Mutations in a minibinder designed against a YokE-like PH domain-containing protein

Target, a YokE-like PH domain-containing protein from Micromonosporaceae (possibly a single domain): MDVFSRTFLPATSEAGLAIPVVSRHMPVLRRCVTPEETTVLVTRCQRPATPMAGAFLLLLTNRRLVISREGRLLRRAQLHLSAPLRELTNVIWISDERAPAIELAVTGVDGIRERFWIPLPDQFRVRHVDALLSHAFRPRTGEATPYYPAPRSARGRTSTRTLAPT

Starting binder: MSLLERFKSFFDAGKLSEAKEVALEILDGIKDSDDGDKDEYLLILWQVFTFLRKKHGMSSEEILAFFDEAEQ

A model of the two together, with the target as the first chain:
């Protein structure tokens, strides 16, 4: 079993994804990744301002972020975003254990700012996903680690999650 | 009978060697087929994983070990 499949299957299970959802999105997502890529996270997400606006599936690997949109009439999903992690800038997320959810924002090479709301079942999943995002978007070798939460940061910094007293 | 239904039947009957043979057919389908057919085999693999997790209470680690044993 290739590395992608071996890591993707458990990740979908952890996210509680239903068969119809996986069936519609899998073909689009699989074509964006190589067999050697490790799945870090797969989860449903949506736009933060319009919760009734179409649903997305977010796939994060050790190499890229892939986002697919639900297709019309619940047919095959459509690719929305596929970008290597190094091409994403101004990556910021805010964890809210009370919601519970994470808001993720990224900027692609086209300069377009994308924002996603990631609803999660409980505070423990919020903490886990926050740790996965922190690892995937960690600063490159040689970047200093702050002792306390840094202000909002660009590229490869730890999130500005839950700045007190937010 | 589909690959998924053959797997479920053998596994539910405790015929683990036969279930592993079906698992190998699925894995070979992913490895050897063109992109269209790979999508179908990968979806069957996902459905088998979900069946083992939900119906048989297997952890992800136990399920992956089952597939590893099938490939040996």
């Amino acid at each position: 079993m290739d590395v992608f499949s071996r890591t993707f299957l458990p990740a979908t299970s952890e996210a509680g994804l239903a068969i119809p959802v996986v069936s519609r999105h899998m073909p689009v997502l699989r074509r964006c990744v190589t067999p050697e890529e490790t799945t870090v996270l797969v989860t449903r997400c949506q736009r933060p301002a319009t919760p009734m606006a179409g649903a997305f599936l977010l796939l994060l690997t050790n190499r890229r972020l892939v986002i697919s949109r639900e297709g019309r009439l619940l047919r095959r999903a459509q690719l929305h975003l596929s970008a290597p992690l190094r091409e994403l800038t101004n990556v910021i997320w805010i964890s809210d254990e009370r919601a519970p959810a994470i808001e993720l924002a990224v900027t692609g090479v086209d300069g377009i700012r994308e924002r996603f709301w990631i609803p999660l079942p409980d505070q423990f999943r919020v903490r886990h996903v926050d740790a996965l995002l922190s690892h995937a978007f960690r600063p490159r070798t040689g970047e200093a680690t702050p002792y306390y939460p840094a202000p909002r940061s660009a590229r490869g910094r730890t999130s500005t999650r839950t700045l007190a007293p937010t | 009978m589909s690959l998924l239904e053959r797997f479920k039947s053998f596994f539910d009957a405790g015929k683990l060697s036969e279930a592993k043979e079906v698992a190998l057919e699925i894995l070979d389908g992913i490895k050897d087929s063109d992109d269209g057919d790979k999508d179908e085999y990968l979806l069957i693999l996902w459905q088998v994983f979900t069946f083992l997790r939900k119906k048989h209470g297997m952890s992800s680690e136990e399920i992956l070990a089952f597939f590893d044993e099938a490939e040996q």

All structures and binding effects described here were computed, not measured experimentally.

(1) Ile30→Val shortened a residue in binder helix 2 that only grazed target Asp2. The modelled interface improved, and this mutant became the parent sequence, the best design so far and the basis for further mutation. Valine instead brushed target Ser5, a contact too marginal to explain the gain.

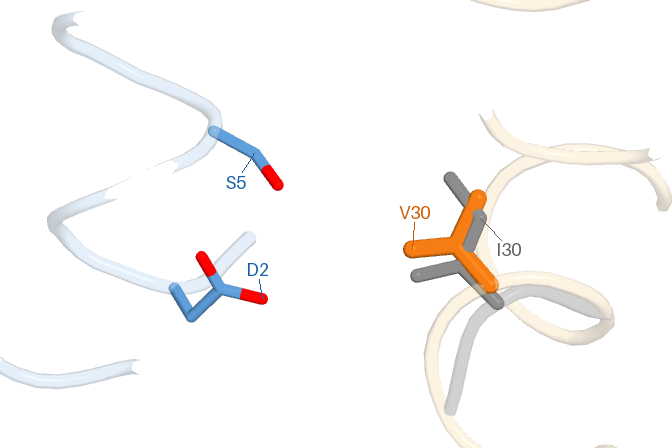
Ile30→Val near target Asp2 and Ser5, with the old side chain gray, the new one orange and target residues blue. These views use one predicted model apiece and draw its polar contacts as dashes; the discussion ignores those that don't recur across predictions.

(2) Lys38→Leu replaced a helix 3 lysine in light contact with target Arg30. Predicted affinity was much lower. Leucine packed against Arg30, so the contacts did not explain the loss. Lysine may have better suited this charged neighborhood, which included binder Asp35 and Asp39.

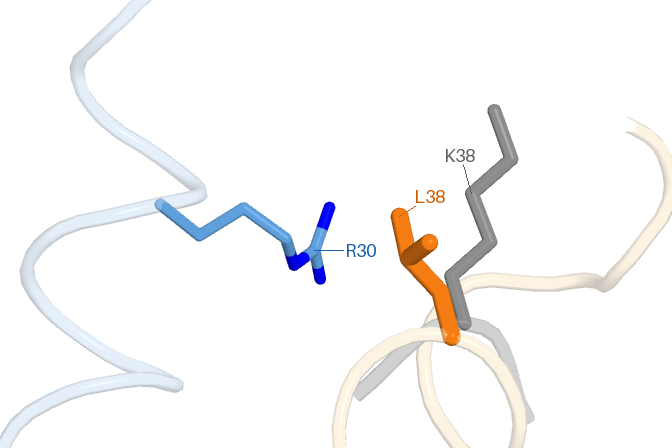
Lys38→Leu beside target Arg30.

(3) Leu27→Ile altered a helix 2 residue resting on target Met1. It was predicted to improve binding and entered the parent sequence. Isoleucine stayed on Met1, while binder Lys38 settled against target Arg30 and binder Trp46 lost its packing on target Thr12. The different branching may have subtly adjusted the fit.

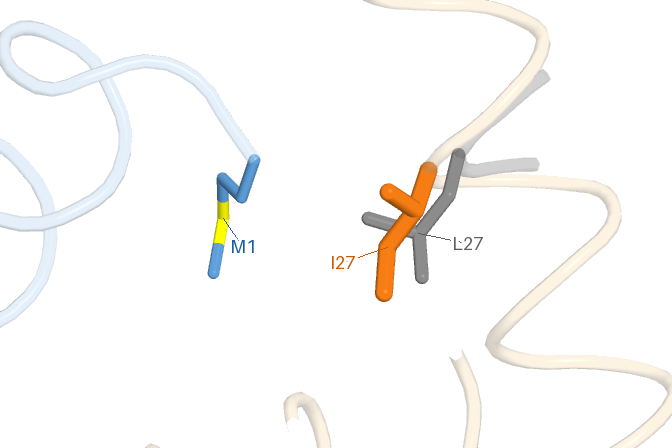
Leu27→Ile beside target Met1.

(4) Leu43→Tyr/Arg53→Gln changed two helix 3 residues: the leucine packed on target Ser23 and Met26, and the arginine hydrogen-bonded to target Ser13. The modelled interface deteriorated sharply. Glutamine kept the hydrogen bond, while tyrosine lay on target Ile19 and Ser23, leaving Met26 to binder Trp46. The ring may have been too bulky, although the mutations were not tested separately.

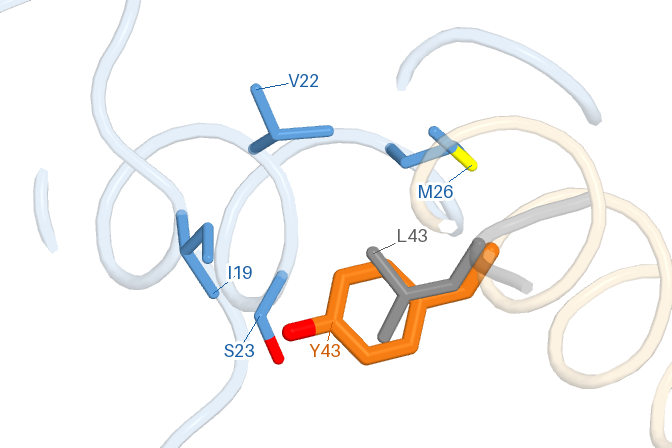
Leu43→Tyr with target Ile19, Val22, Ser23 and Met26.

(5) Lys38→Phe/Leu64→Pro replaced the lysine lying against target Arg30 and a helix 4 leucine lying against target Arg6. Predicted binding was severely impaired, and the binder could not be placed reliably. Proline probably disrupted helix 4, but a hydrophobic residue at position 38 had already been costly in mutant 2.

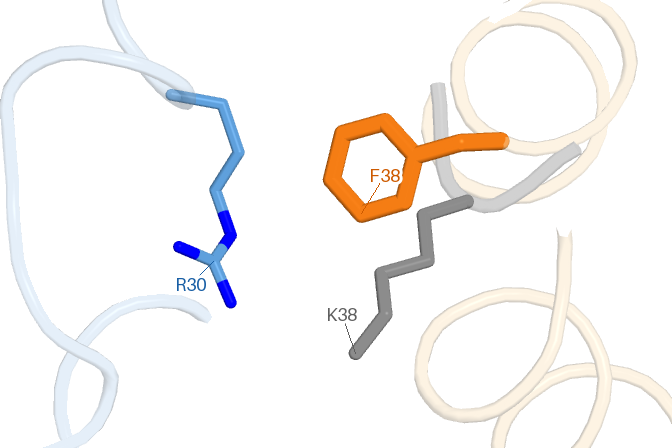
Lys38→Phe beside target Arg30.

(6) Arg53→Asp/Glu71→Lys reversed two charges. Arg53 had hydrogen-bonded to target Ser13, and Glu71, in helix 4, had packed on target Met1 and hydrogen-bonded to its backbone. Predicted affinity was far lower. Aspartate preserved the Ser13 bond, but lysine scarcely reached Met1, and binder Leu43 left target Met26. Losing a backbone hydrogen-bond acceptor at position 71 was one plausible cause.

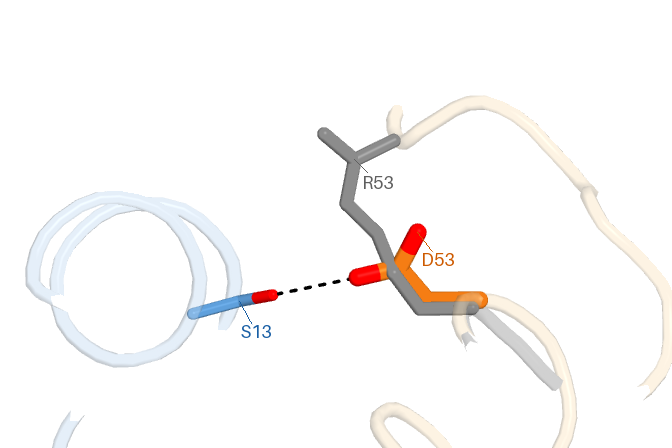
Arg53→Asp beside target Ser13.

(7) Leu45→Asp/Leu64→Tyr removed leucines that contacted target Leu9 and Arg6, respectively. The mutant was predicted to bind much more weakly, with no dependable binding geometry. A carboxylate facing hydrophobic Leu9 was probably unfavorable, and tyrosine may have added crowding.

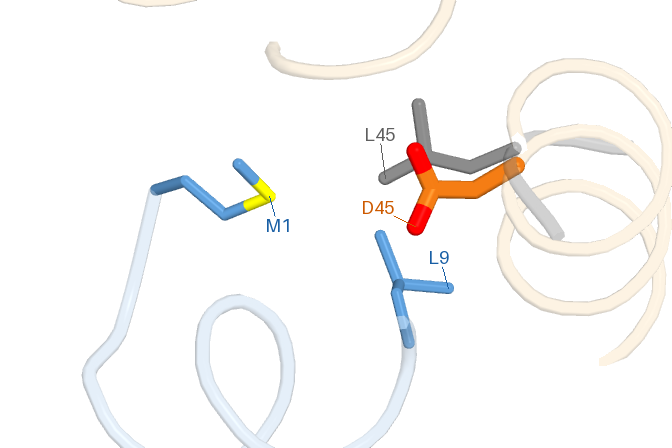
Leu45→Asp, superimposed on the parent pose, with target Met1 and Leu9.

(8) Leu64→Gln put a polar side chain where leucine packed against target Arg6. The modelled interface deteriorated greatly. Glutamine still touched Arg6 and added a hydrogen bond to its backbone, but binder Ser60 lost contact with target Pro10. The new bond apparently could not compensate for leucine's nonpolar surface, which may also have supported the binder's fold.

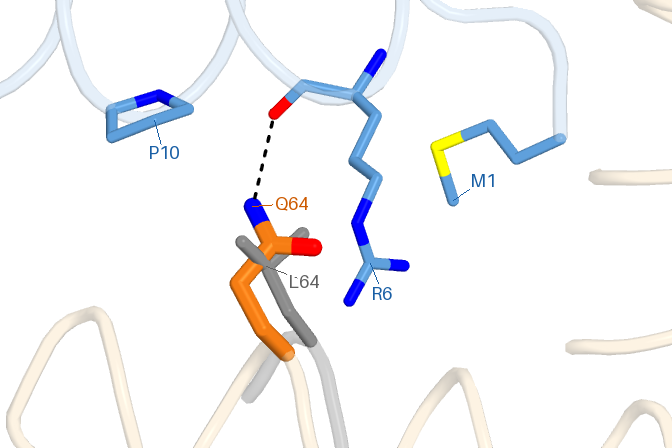
Leu64→Gln with target Met1, Arg6 and Pro10.

(9) Asp39→Glu lengthened a helix 3 residue that packed on target Pro27 and formed salt bridges with target Arg30 and Arg31. It was predicted to impair binding. Glutamate touched the same residues but bridged only Arg31, and binder Asp35 and Lys38 lost their interactions with Arg30. The extra methylene probably disturbed a network that depended on spacing as well as charge.

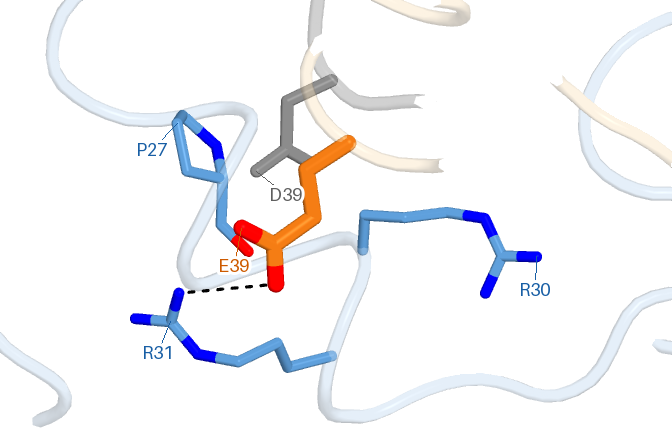
Asp39→Glu with target Pro27, Arg30 and Arg31.

(10) Leu43→Trp/Glu71→Tyr introduced aromatic rings in place of the leucine on target Ser23 and Met26 and the glutamate bonded to target Met1. Predicted affinity was much lower, and the arrangement of the complex was uncertain. Crowding at position 43 would agree with mutant 4, and loss of the Glu71 carboxylate with mutant 6; either could have been responsible.

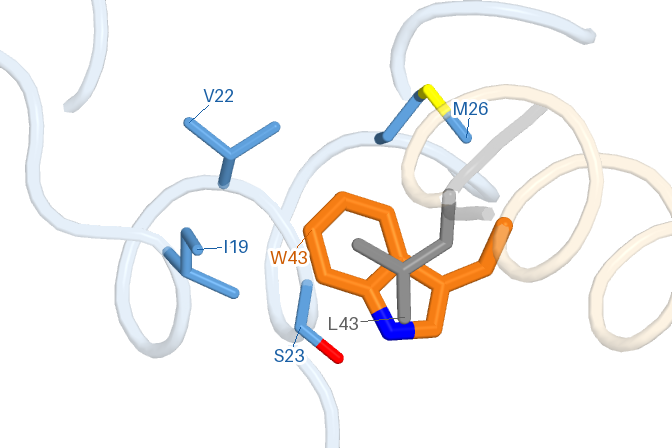
Leu43→Trp with target Ile19, Val22, Ser23 and Met26.

(11) Asp68→Glu/Glu71→Asn altered two helix 4 residues, one salt-bridged to target Arg6 and the other hydrogen-bonded to the backbone of target Met1. A large deterioration of the modelled interface followed. Both replacements made only glancing contact with those partners, and binder Ile27 also left Met1. Glutamate was perhaps too long for its site and asparagine too short, though their effects could not be separated.

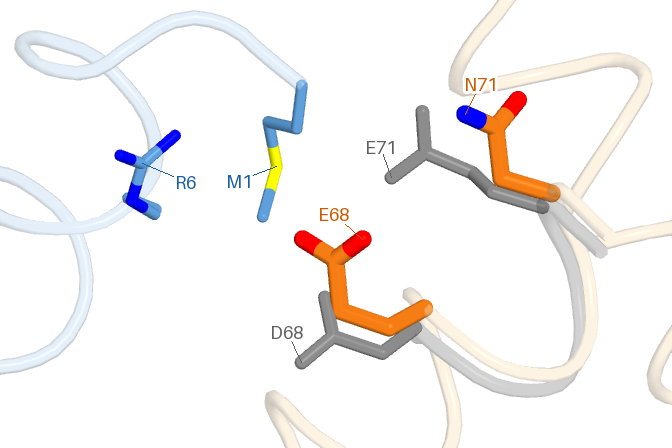
Asp68→Glu/Glu71→Asn with target Met1 and Arg6.

(12) Trp46→Asp replaced a central helix 3 residue that packed on target Leu9, Leu17, Ile19 and Val22 and hydrogen-bonded to target Thr12. This was predicted to impair binding severely, and no credible pose emerged. A small, charged side chain presumably left the hydrophobic patch unfilled and was costly to bury.

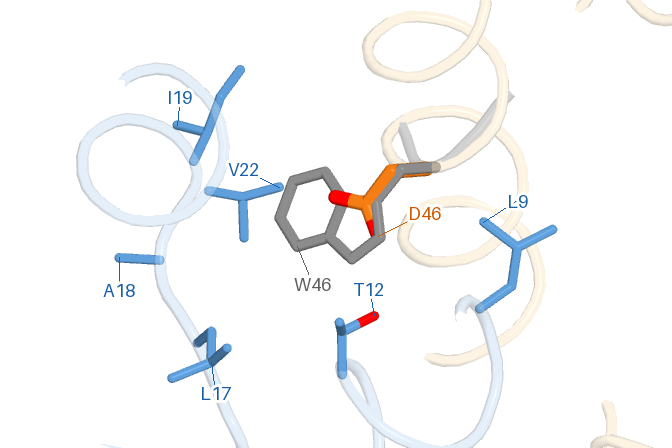
Trp46→Asp, superimposed on the parent pose, with target Leu9, Thr12, Leu17, Ala18, Ile19 and Val22.

(13) Trp46→Phe/Thr50→Glu changed the same tryptophan together with a threonine one helical turn away that had no stable contact with the target. Predicted affinity was higher, and both mutations joined the parent sequence. Phenylalanine gave up target Leu17 and the Thr12 hydrogen bond but packed on target Leu9, Thr12, Ser13, Ile19 and Val22. Glutamate packed on Ser13 and hydrogen-bonded to it, while binder Leu43 shifted from target Met26 to Val22. The smaller ring, the new polar contact or both may have helped.

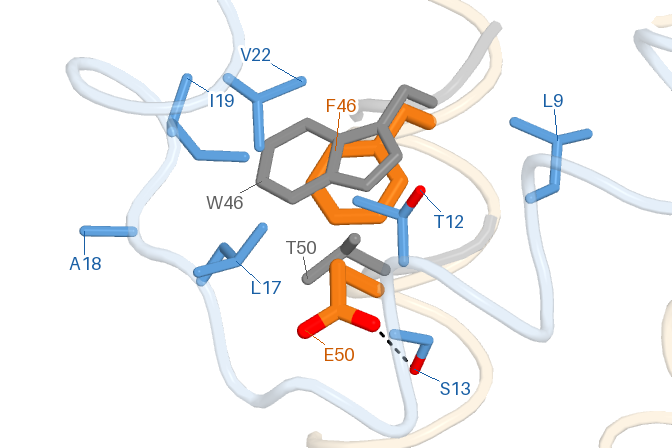
Trp46→Phe/Thr50→Glu with target Leu9, Thr12, Ser13, Leu17, Ala18, Ile19 and Val22.

(14) Phe46→Leu removed the ring lying on target Leu9, Thr12, Ser13, Ile19 and Val22. Predicted affinity was essentially unchanged, and the parent sequence was retained. Leucine kept these contacts except Ser13, while binder Lys31, Leu42 and Leu43 gained contacts with target Met1, Ser5 and Ile19, respectively. The site appeared to need hydrophobic bulk rather than aromaticity.

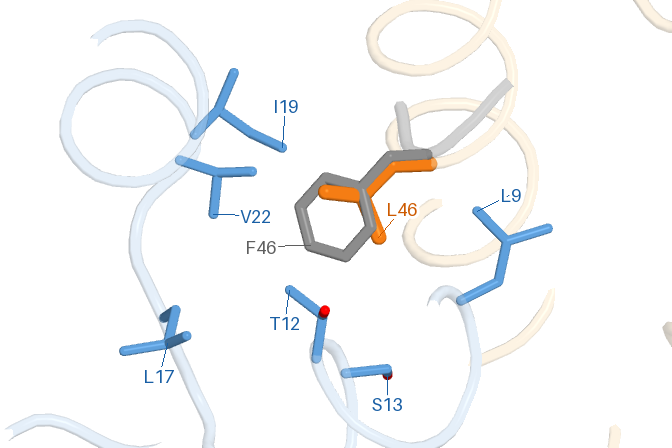
Phe46→Leu with target Leu9, Thr12, Ser13, Leu17, Ile19 and Val22.

(15) Glu50→Asp/Glu71→Ala shortened two glutamates, which packed on and hydrogen-bonded to target Ser13 and Met1, respectively. The modelled interface deteriorated. Aspartate kept the Ser13 bond without the packing, alanine made no lasting contact, and binder Leu45 lost touch with Met1. Reduced reach at either position could have accounted for the decline.

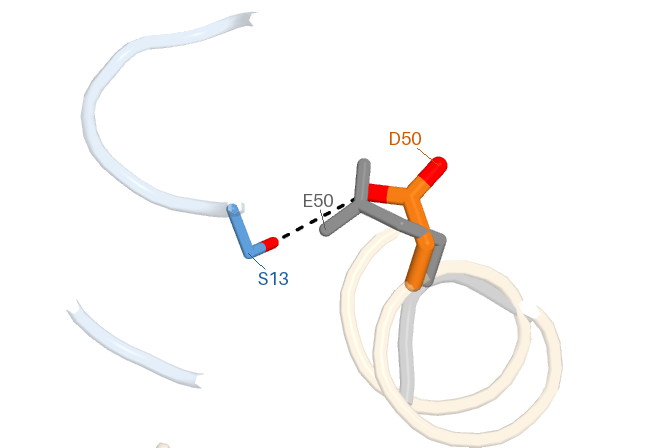
Glu50→Asp beside target Ser13.

(16) Leu45→Glu placed a charge where leucine packed on target Met1 and Leu9. Predicted affinity was lower. Glutamate retained both contacts and hydrogen-bonded to target Ser5, but binder Asp35 and Lys38 disengaged from target Arg30. As suspected for mutant 7, a carboxylate probably suited this nonpolar site poorly, and it may have shifted the binder.

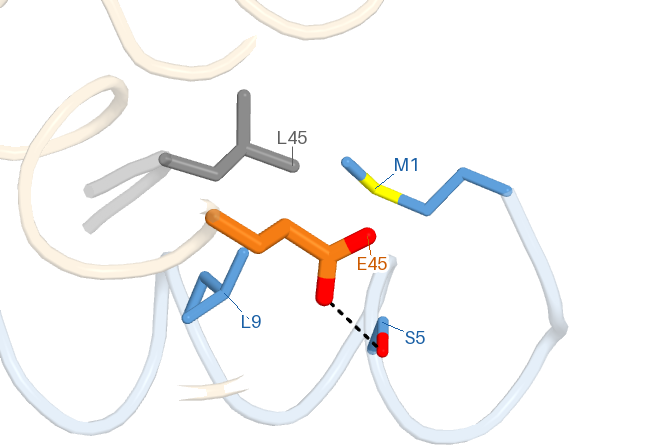
Leu45→Glu with target Met1, Ser5 and Leu9.

The best design overall was mutant 13, carrying Leu27→Ile/Ile30→Val/Trp46→Phe/Thr50→Glu. Its interface was modelled with confidence, and its predicted affinity was far higher than that of the starting binder.

Final binder: MSLLERFKSFFDAGKLSEAKEVALEIIDGVKDSDDGDKDEYLLILFQVFEFLRKKHGMSSEEILAFFDEAEQ

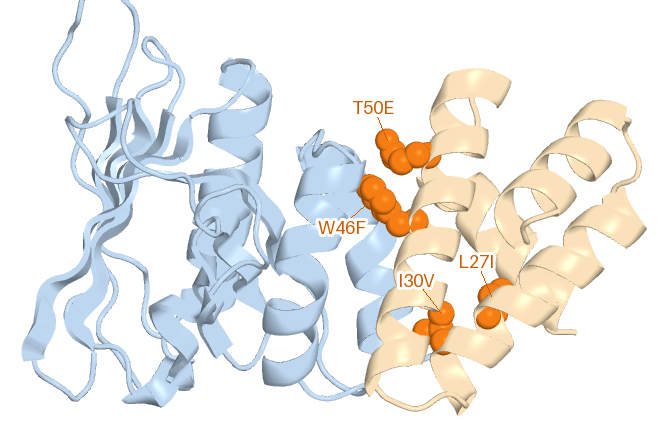
The final complex, with the target pale blue, the binder pale orange and side chains that differ from the start shown as orange spheres.

The predictions favored a hydrophobic center on binder helix 3: phenylalanine or leucine at position 46 against target Leu9, Ile19 and Val22, and leucine at 45 against target Met1 and Leu9. Leucine was also preferred at 64, against target Arg6, and isoleucine at 27, against Met1. Binder Leu42, Phe49 and Phe67 added packing but were never varied.

Around this center, the predictions favored polar side chains of suitable length. Binder Asp39 paired with target Arg30 and Arg31, with binder Asp35 and Lys38 also engaging Arg30. The best design further placed Glu50 and Arg53 at target Ser13, Asp68 at target Arg6 and Glu71 at the backbone of target Met1, although these four positions were changed only in double mutants.

The models argued against acidic residues at binder positions 45 and 46, glutamine at 64, a hydrophobic residue at 38 and a longer acid at 39, and less certainly against large rings at 43 and proline in helix 4. An added hydrogen bond did not raise predicted affinity when it came at the expense of a well-placed leucine.